Q: The target is a metallophosphoesterase from Lachnoclostridium, with this sequence: MTYFTADLHLGYKKILKFRKHFNDVQSMDSSIISLWNEKVRDKDEVYILGDLTHQSIDVNTTINYIEKLNGKKHLIIGNHDAHLITNPKFRHYFKSIDWMEMLKFNNNMLTLCHFPLVEWTDSHRNVGEGKSLHLYGHTHDSKTEGVYEFLKENYPYALNVGVDINHFEPVTLEECKRNNATFFKI

The starting minibinder is: MGEKLTTEELVELVAKLIKVILNLMYFMSKYGEKVLSPKEREKYLGDIINLIKNIEKILKDAQ

In silico complex, binder last:
Amino acid sequence: MTYFTADLHLGYKKILKFRKHFNDVQSMDSSIISLWNEKVRDKDEVYILGDLTHQSIDVNTTINYIEKLNGKKHLIIGNHDAHLITNPKFRHYFKSIDWMEMLKFNNNMLTLCHFPLVEWTDSHRNVGEGKSLHLYGHTHDSKTEGVYEFLKENYPYALNVGVDINHFEPVTLEECKRNNATFFKI
Amino acid sequence: MGEKLTTEELVELVAKLIKVILNLMYFMSKYGEKVLSPKEREKYLGDIINLIKNIEKILKDAQ
């Protein structure tokens, strides 16, 4: 199986002001790790579209989190990951690390980037369900007027894989489509 | 992944970040006033500026 996720923010206490159903950072981390390991097996692949932890979390602590997560991992770098990516011990845990990646997946071409893109390869040629999709994170569950409407208009061609709109678990492409439709009230 | 980034790998990593930055700047240039409020534009520019700062950080951390 291939799964997608983003914006875990493991160990980051300040994210709790936006994730109020968690009592503390330890319970948040345990829940995210448990939900991941309930779905992901060692042979499965997971694309993490950034913000695994936060720049306030050191590399060794981040590695300890990664070691608890099942599966073969790929990192698409987010704005809070930059302190990690040159460390050889950190890099060892990933099959790939890049700011943007293109992935042929089923009958689709996927453009993976932490940030929502305006345009990606062949994005102007999408009709119906589309053949060239973009997966992103970064925006969490924000419904601030302009950004929310812009992202909604790009559905189903651009999809948010962040945990905040995906039940705090890694998702398949089909699960992601359903969760995004719910988030955008489609 | 290898132990240590070679100079070529480091340059390629930074080059990809620059491509991402240019995409975000293109959005801001073409759609910023049409899509974003003034406050949202400030945040979006802040995100671009922080990504630009990551170039220096990556180069320093690799030394």
């Amino acid at each position: 199986m291939t799964y997608f996720t983003a914006d875990l923010h493991l160990g980051y206490k300040k994210i709790l002001k936006f994730r109020k159903h968690f009592n503390d950072v330890q319970s948040m981390d345990s829940s995210i790790i448990s939900l991941w390991n309930e779905k992901v097996r060692d042979k499965d692949e997971v694309y993490i579209l950034g913000d695994l932890t936060h720049q306030s979390i050191d590399v060794n602590t981040t590695i300890n989190y990664i070691e608890k997560l099942n599966g073969k991992k790929h990192l698409i770098i987010g704005n809070h990951d930059a302190h990690l990516i040159t460390n050889p011990k950190f890099r060892h845990y990933f099959k790939s690390i890049d700011w943007m990646e293109m992935l042929k997946f089923n009958n689709n071409m996927l453009t993976l980037c932490h940030f929502p893109l305006v345009e990606w390869t062949d994005s102007h040629r999408n009709v119906g369900e589309g053949k060239s999709l973009h997966l992103y994170g970064h925006t969490h569950d924000s419904k601030t007027e302009g950004v929310y409407e812009f992202l909604k208009e790009n559905y189903p061609y651009a999809l948010n894989v962040g945990v905040d709109i995906n039940h705090f678990e890694p998702v398949t492409l089909e699960e992601c489509k359903r969760n995004n439709a719910t988030f955008f009230k489609i | 992944m290898g132990e240590k980034l070679t100079t070529e790998e480091l340059v390629e990593l930074v080059a990809k970040l620059i491509k991402v930055i240019l995409n975000l700047m293109y959005f801001m240039s073409k759609y910023g006033e049409k899509v974003l409020s003034p406050k949202e534009r400030e945040k979006y520019l802040g995100d671009i500026i922080n990504l630009i700062k990551n170039i220096e950080k990556i180069l320093k951390d690799a030394q």

A: Every structure and binding outcome here is a computational prediction, not a measurement.

Q: Are V35I and N54E together expected to increase the binder's affinity?

A: No, a large decrease is expected. The binder's loop residue V35 rests against the target's F150, and N54, in its second helix, against the target's A82. The variant has no reliable placement on the target, so its contacts cannot explain the loss.

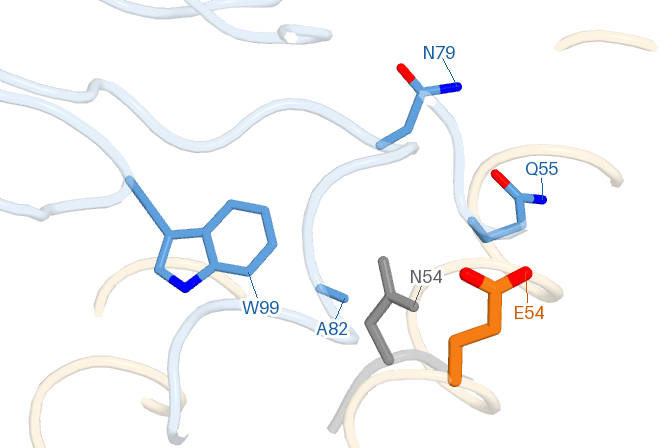
N54E overlaid on the earlier pose near the target's N79, A82 and W99, with the old side chain gray, the new one orange and target residues blue. Dashes in these pictures mark polar contacts in a single prediction; the text counts only contacts that most of the models share.

Q: Is the L17G and L24N variant a stronger binder than the starting design?

A: Yes, it is predicted to be stronger, and becomes the best design so far. These first-helix leucines lie against the target's W99 and F115 respectively, which their replacements only graze. Meanwhile the binder's I55 reaches the target's W99, and N54 hydrogen-bonds to the backbone of the target's N79, though two other hydrogen bonds disappear. Removing bulk may let the helices settle differently.

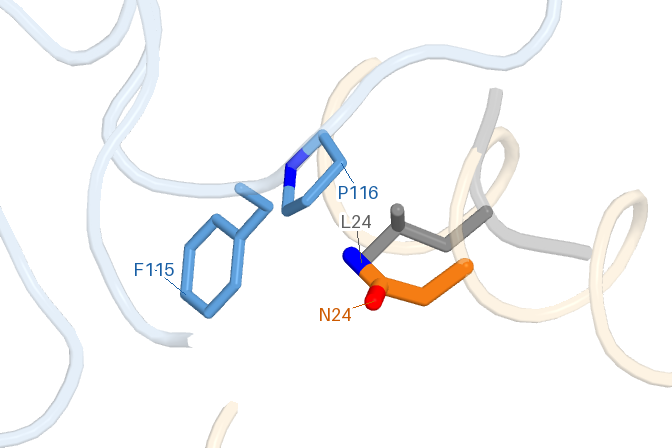
L24N beside the target's F115 and P116.

Q: With M28Y, Y31H and V35I, would the binder hold on more firmly?

A: Yes, far more firmly in the model, and all three are kept. In the first helix, M28 has no lasting contact, whereas tyrosine hydrogen-bonds to the target's P116 backbone and nestles against its V118, V147 and F150. H31 keeps the target's V118 but gives up F150, and I35 moves from the target's G146 to V147 and F150. The pose shifts, and the binder's N24 also bonds to the P116 backbone. Covering this nonpolar patch while pairing a backbone group plausibly helps, though no substitution can take sole credit.

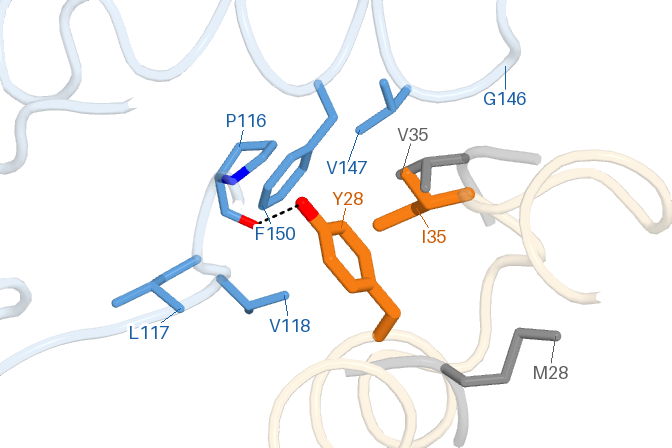
M28Y and V35I near the target's P116, V118, V147 and F150, with the old binder overlaid on the new pose.

Q: Should Y28N, L36V and E40N raise the affinity?

A: No, a steep drop is expected. None of the new side chains keeps a stable contact. Y28's interactions vanish, as do the loop residue L36's light touch on the target's V147 and the second-helix E40's hydrogen bonds to the target's G146 and V147 backbone. The shorter replacements probably cannot reach.

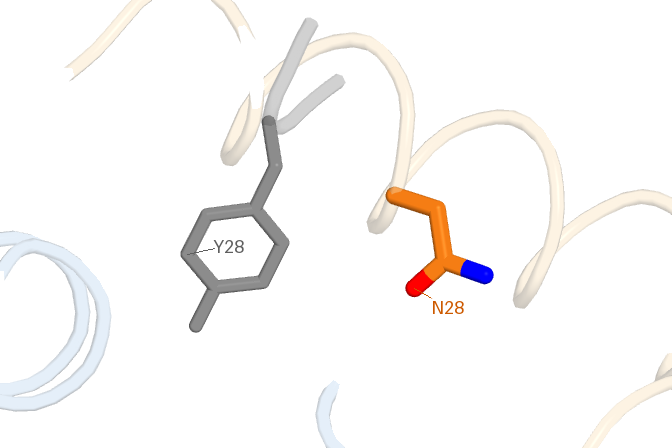
Y28N, with the old binder overlaid on the new pose and no target residue near enough to draw.

Q: Does the K16R, V20P and N24P variant bind more strongly than the best design so far?

A: No, it is predicted to be much weaker, with no dependable pose. In the binder, K16 forms a salt bridge with the target's D98, V20 meets its M100, and N24 bonds to its P116. Arginine preserves the charge, but proline lacks a backbone NH, so two of them probably disrupt the first helix.

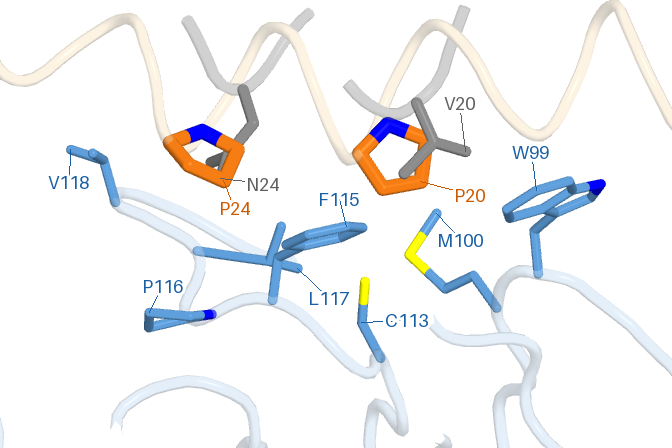
V20P and N24P near the target's M100, F115, P116 and L117.

Q: Would E3R, I21V and I35V give a firmer hold?

A: No, the modelled hold is far looser. The binder's position 3 only skims the target's R91 either way, though arginine brings a like charge. In the first helix, V21 still meets the target's F115, while V35 keeps the target's V147 but loses F150. That lost nonpolar contact may contribute.

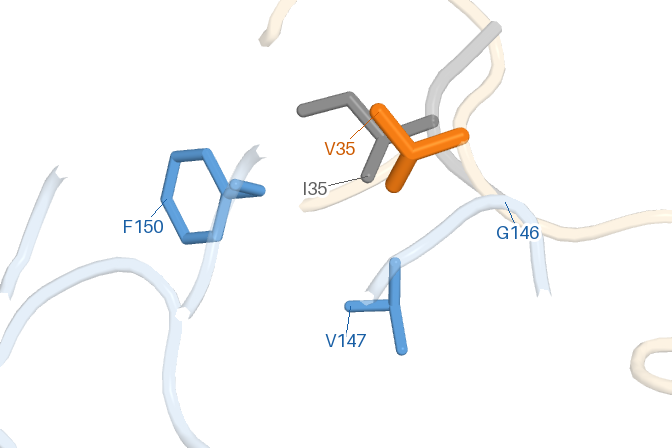
I35V beside the target's G146, V147 and F150.

Q: Is affinity expected to rise with G2D, L5W and F27Y?

A: No, little change is expected, so they are not kept. In the binder's opening loop, D2 loses glycine's faint contact with the target's R91, while W5 retains R91 and adds I97. In the first helix, Y27 meets the target's V118 and E119 just as phenylalanine does, so the hydroxyl seems to add little.

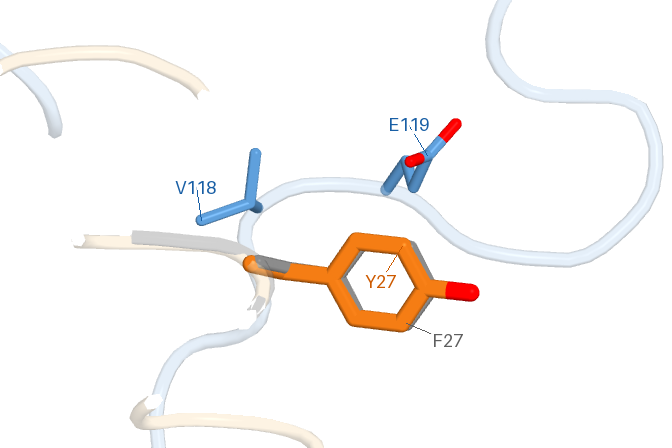
F27Y beside the target's V118 and E119.

Q: Is the L5Q and K43L variant a stronger binder?

A: No, it is predicted to be equivalent and is set aside. Glutamine leans on the target's R91 as leucine does. The second-helix K43 only brushes the target's N79 and H138, so there is apparently little to lose when L43 makes no regular contact.

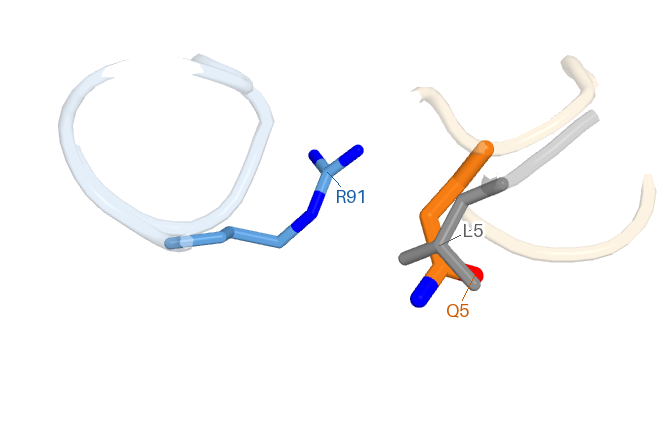
L5Q beside the target's R91.

Q: With L5F and L13R, would the binder grip more tightly?

A: No, far less tightly in the prediction, and no trustworthy pose emerges. The binder's L5 touches the target's R91, while L13 sits against its I77 and I85 and has a backbone hydrogen bond with W99. Since position 5 tolerates tryptophan and glutamine, the likelier cause is arginine's charge among nonpolar side chains.

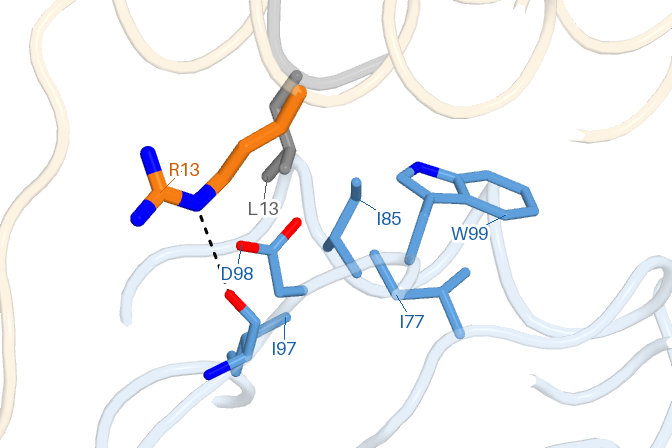
L13R among the target's I77, I85 and W99.

Q: Are L10I and L51F expected to improve affinity?

A: No, a large decrease is expected, and the binder's placement becomes uncertain. The first-helix L10 only grazes the target's I85, T86 and R91, while the second-helix L51 presses on its W99. Phenylalanine may crowd that tryptophan, or beta-branched isoleucine may suit the helix less well.

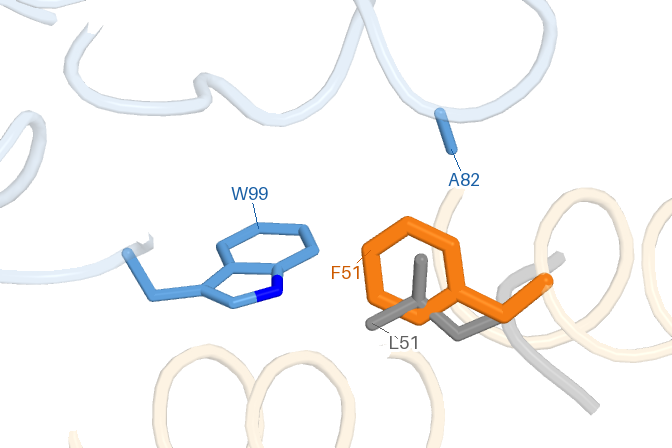
L51F near the target's A82 and W99.

Q: Is the L10Q and N54E variant stronger than the best design so far?

A: Yes, it is predicted to be stronger, and both are carried forward. Q10 makes fuller contact than leucine with the target's T86, a fitting polar neighbor, and E54 keeps asparagine's contact with its A82. The binder's I35 also gains a backbone hydrogen bond with the target's V147. N54E appeared in the unfavorable first step too, so its effect seems to depend on the surrounding sequence, or Q10 may supply the gain.

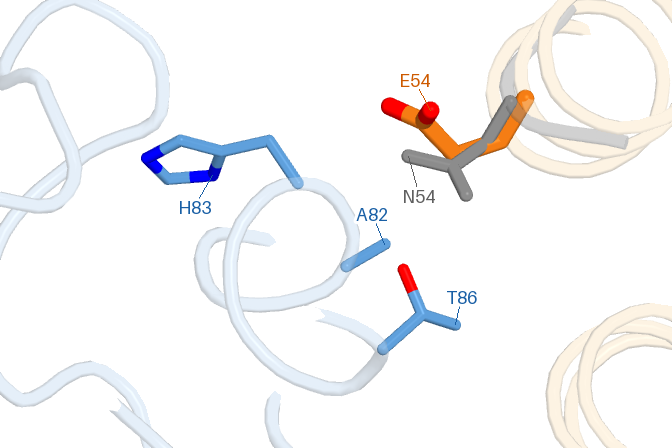
N54E near the target's A82, H83 and T86.

Q: Would the binder hold more firmly with M1E and L5M?

A: No, about as firmly in the model, so neither is kept. The binder's M1 lies along the target's R91, S96 and I97 and bonds backbone to backbone with F94, whereas E1 merely skims the target's P88, K89 and H92. M5 retains the target's R91 and adds T86. Either the terminal contacts matter little or M5 compensates.

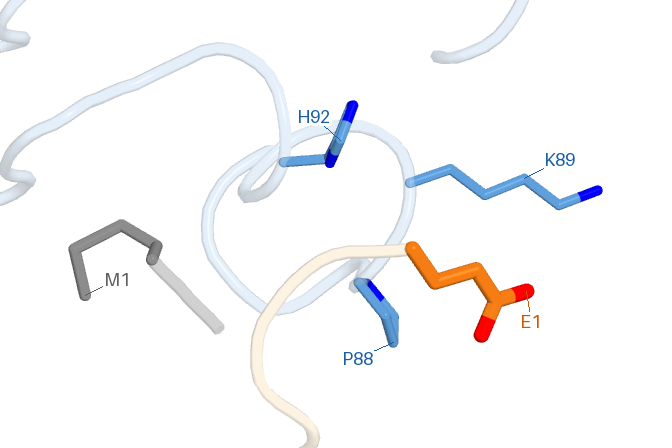
M1E near the target's P88, K89 and H92, with the old binder overlaid on the new pose.

Q: Should M1W and N24W increase affinity?

A: No, a sharp decrease is expected, with no credible pose. The binder's N24 bonds to the target's P116 backbone and touches L117, a spot where tryptophan may not fit. The previous step suggests that M1's contacts are dispensable, although a bulky ring there could also interfere.

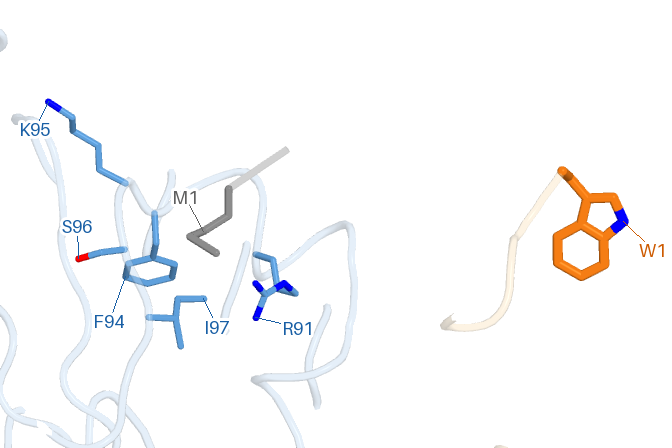
M1W overlaid on the earlier pose near the target's R91, F94, S96 and I97.

Q: Is the G17S and Y28N variant a stronger binder?

A: No, it is predicted to be far weaker and cannot be placed reliably. The binder's G17 lies just within reach of the target's W99, perhaps leaving little room for serine. Y28N removes the side chain spanning the target's P116, V118, V147 and F150. This is its second appearance in a large loss, though never alone.

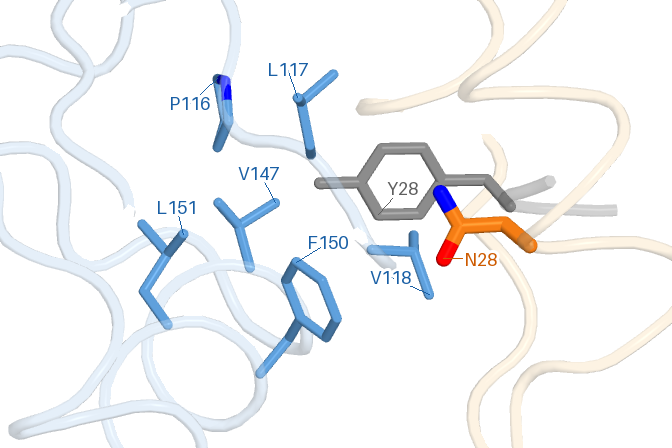
Y28N near the target's P116, V118, V147 and F150.

Q: With N24L and Y28M, would the hold be firmer?

A: No, the predicted hold is much looser. Both restore starting residues: L24 returns to the target's F115, and M28 again finds no stable partner. Both hydrogen bonds to the target's P116 backbone disappear, as neither side chain can donate one, and nonpolar contact with F115 apparently cannot compensate.

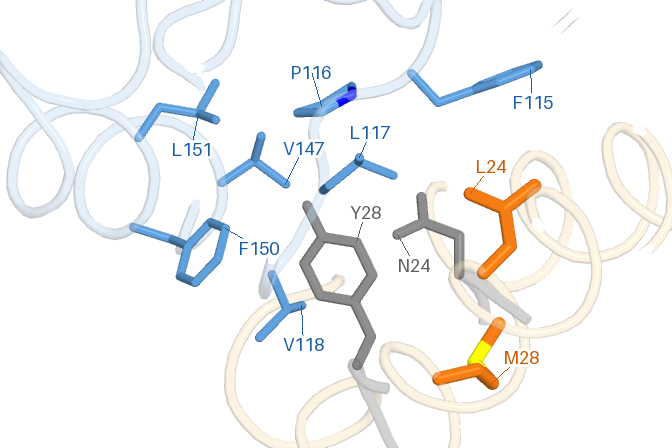
Y28M and N24L near the target's F115, P116, V118 and F150.

Q: Are G17L and N24Q expected to raise affinity?

A: No, a large fall is expected. L17 regains contact with the target's W99, and Q24 keeps the bond to its P116 but loses L117. The pose shifts, pulling the binder's Q10 and L13 off the target's T86 and I85 respectively. The added bulk may displace the helix, so preserving the hydrogen bond seems insufficient.

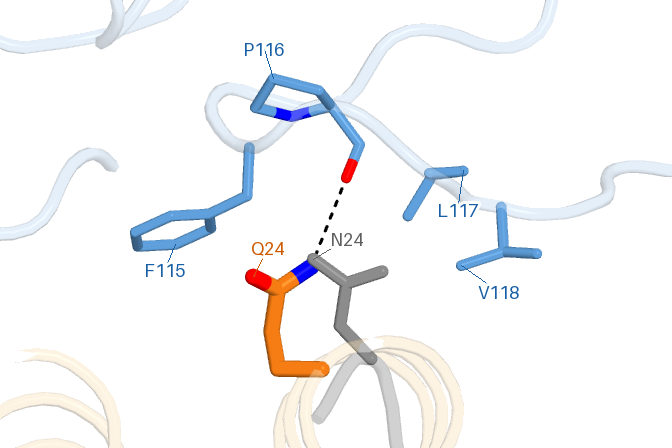
N24Q near the target's F115, P116 and L117.

Q: Is the G2D, F27N and Y28K variant stronger than the best design so far?

A: No, it is predicted to be equivalent and is not adopted. D2 gains a hydrogen bond to the target's H92, while N27 keeps its E119 but loses V118. K28 retains the target's V118 and the P116 backbone bond, without tyrosine's contacts to V147 and F150. A long hydrogen-bond donor may thus stand in for the ring, although D2 could be offsetting a loss.

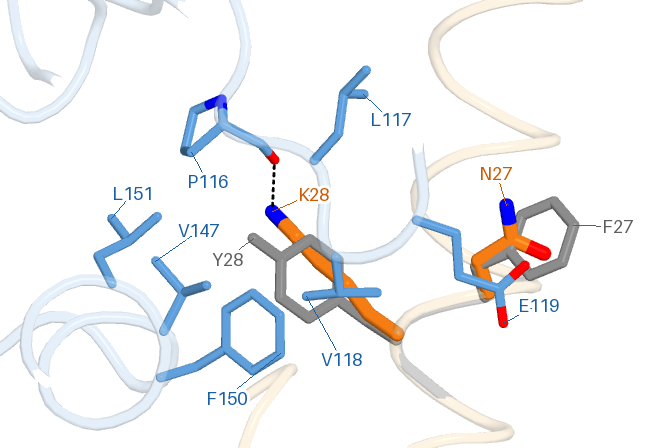
Y28K and F27N near the target's P116, V118, E119 and F150.

Q: Which design is best overall?

A: The one carrying L10Q, L17G, L24N, M28Y, Y31H, V35I and N54E. It is predicted to bind far more strongly than the start, with a confidently modelled interface.

Its sequence is: MGEKLTTEEQVELVAKGIKVILNNMYFYSKHGEKILSPKEREKYLGDIINLIKEIEKILKDAQ

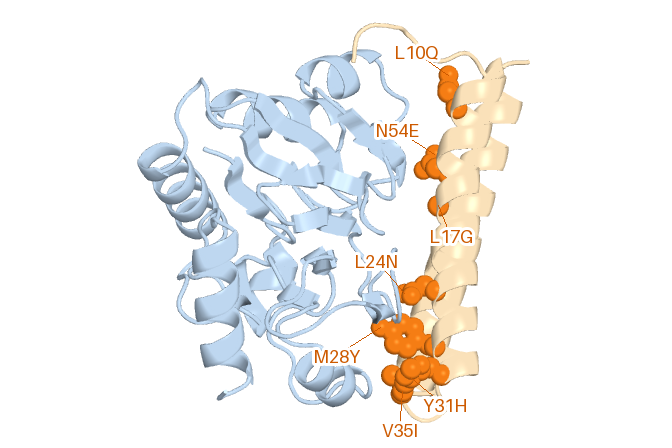
The final complex, with the target pale blue, the binder pale orange and side chains differing from the start as orange spheres.

Q: What does this target want from a binder?

A: The predictions favor hydrogen-bond donors aimed at the target's P116 backbone: a compact asparagine at binder position 24 and a long donor at 28, where tyrosine also covers the target's V118, V147 and F150. Isoleucine at 35 extends that cover, and E40 bonds to the target's G146 and V147 backbone.

Around the target's I85 and W99, they favor leucines at binder positions 13 and 51 and glycine at 17, with K16 pairing with the target's D98 and Q10 meeting its T86. Binder positions 2, 5, 27 and 43 appear more forgiving.

They disfavor prolines in the first helix, charge at 13, extra bulk at 17, 24 or 51, and asparagine or methionine at 28. Because the substitutions always come in groups, each of these preferences is an inference.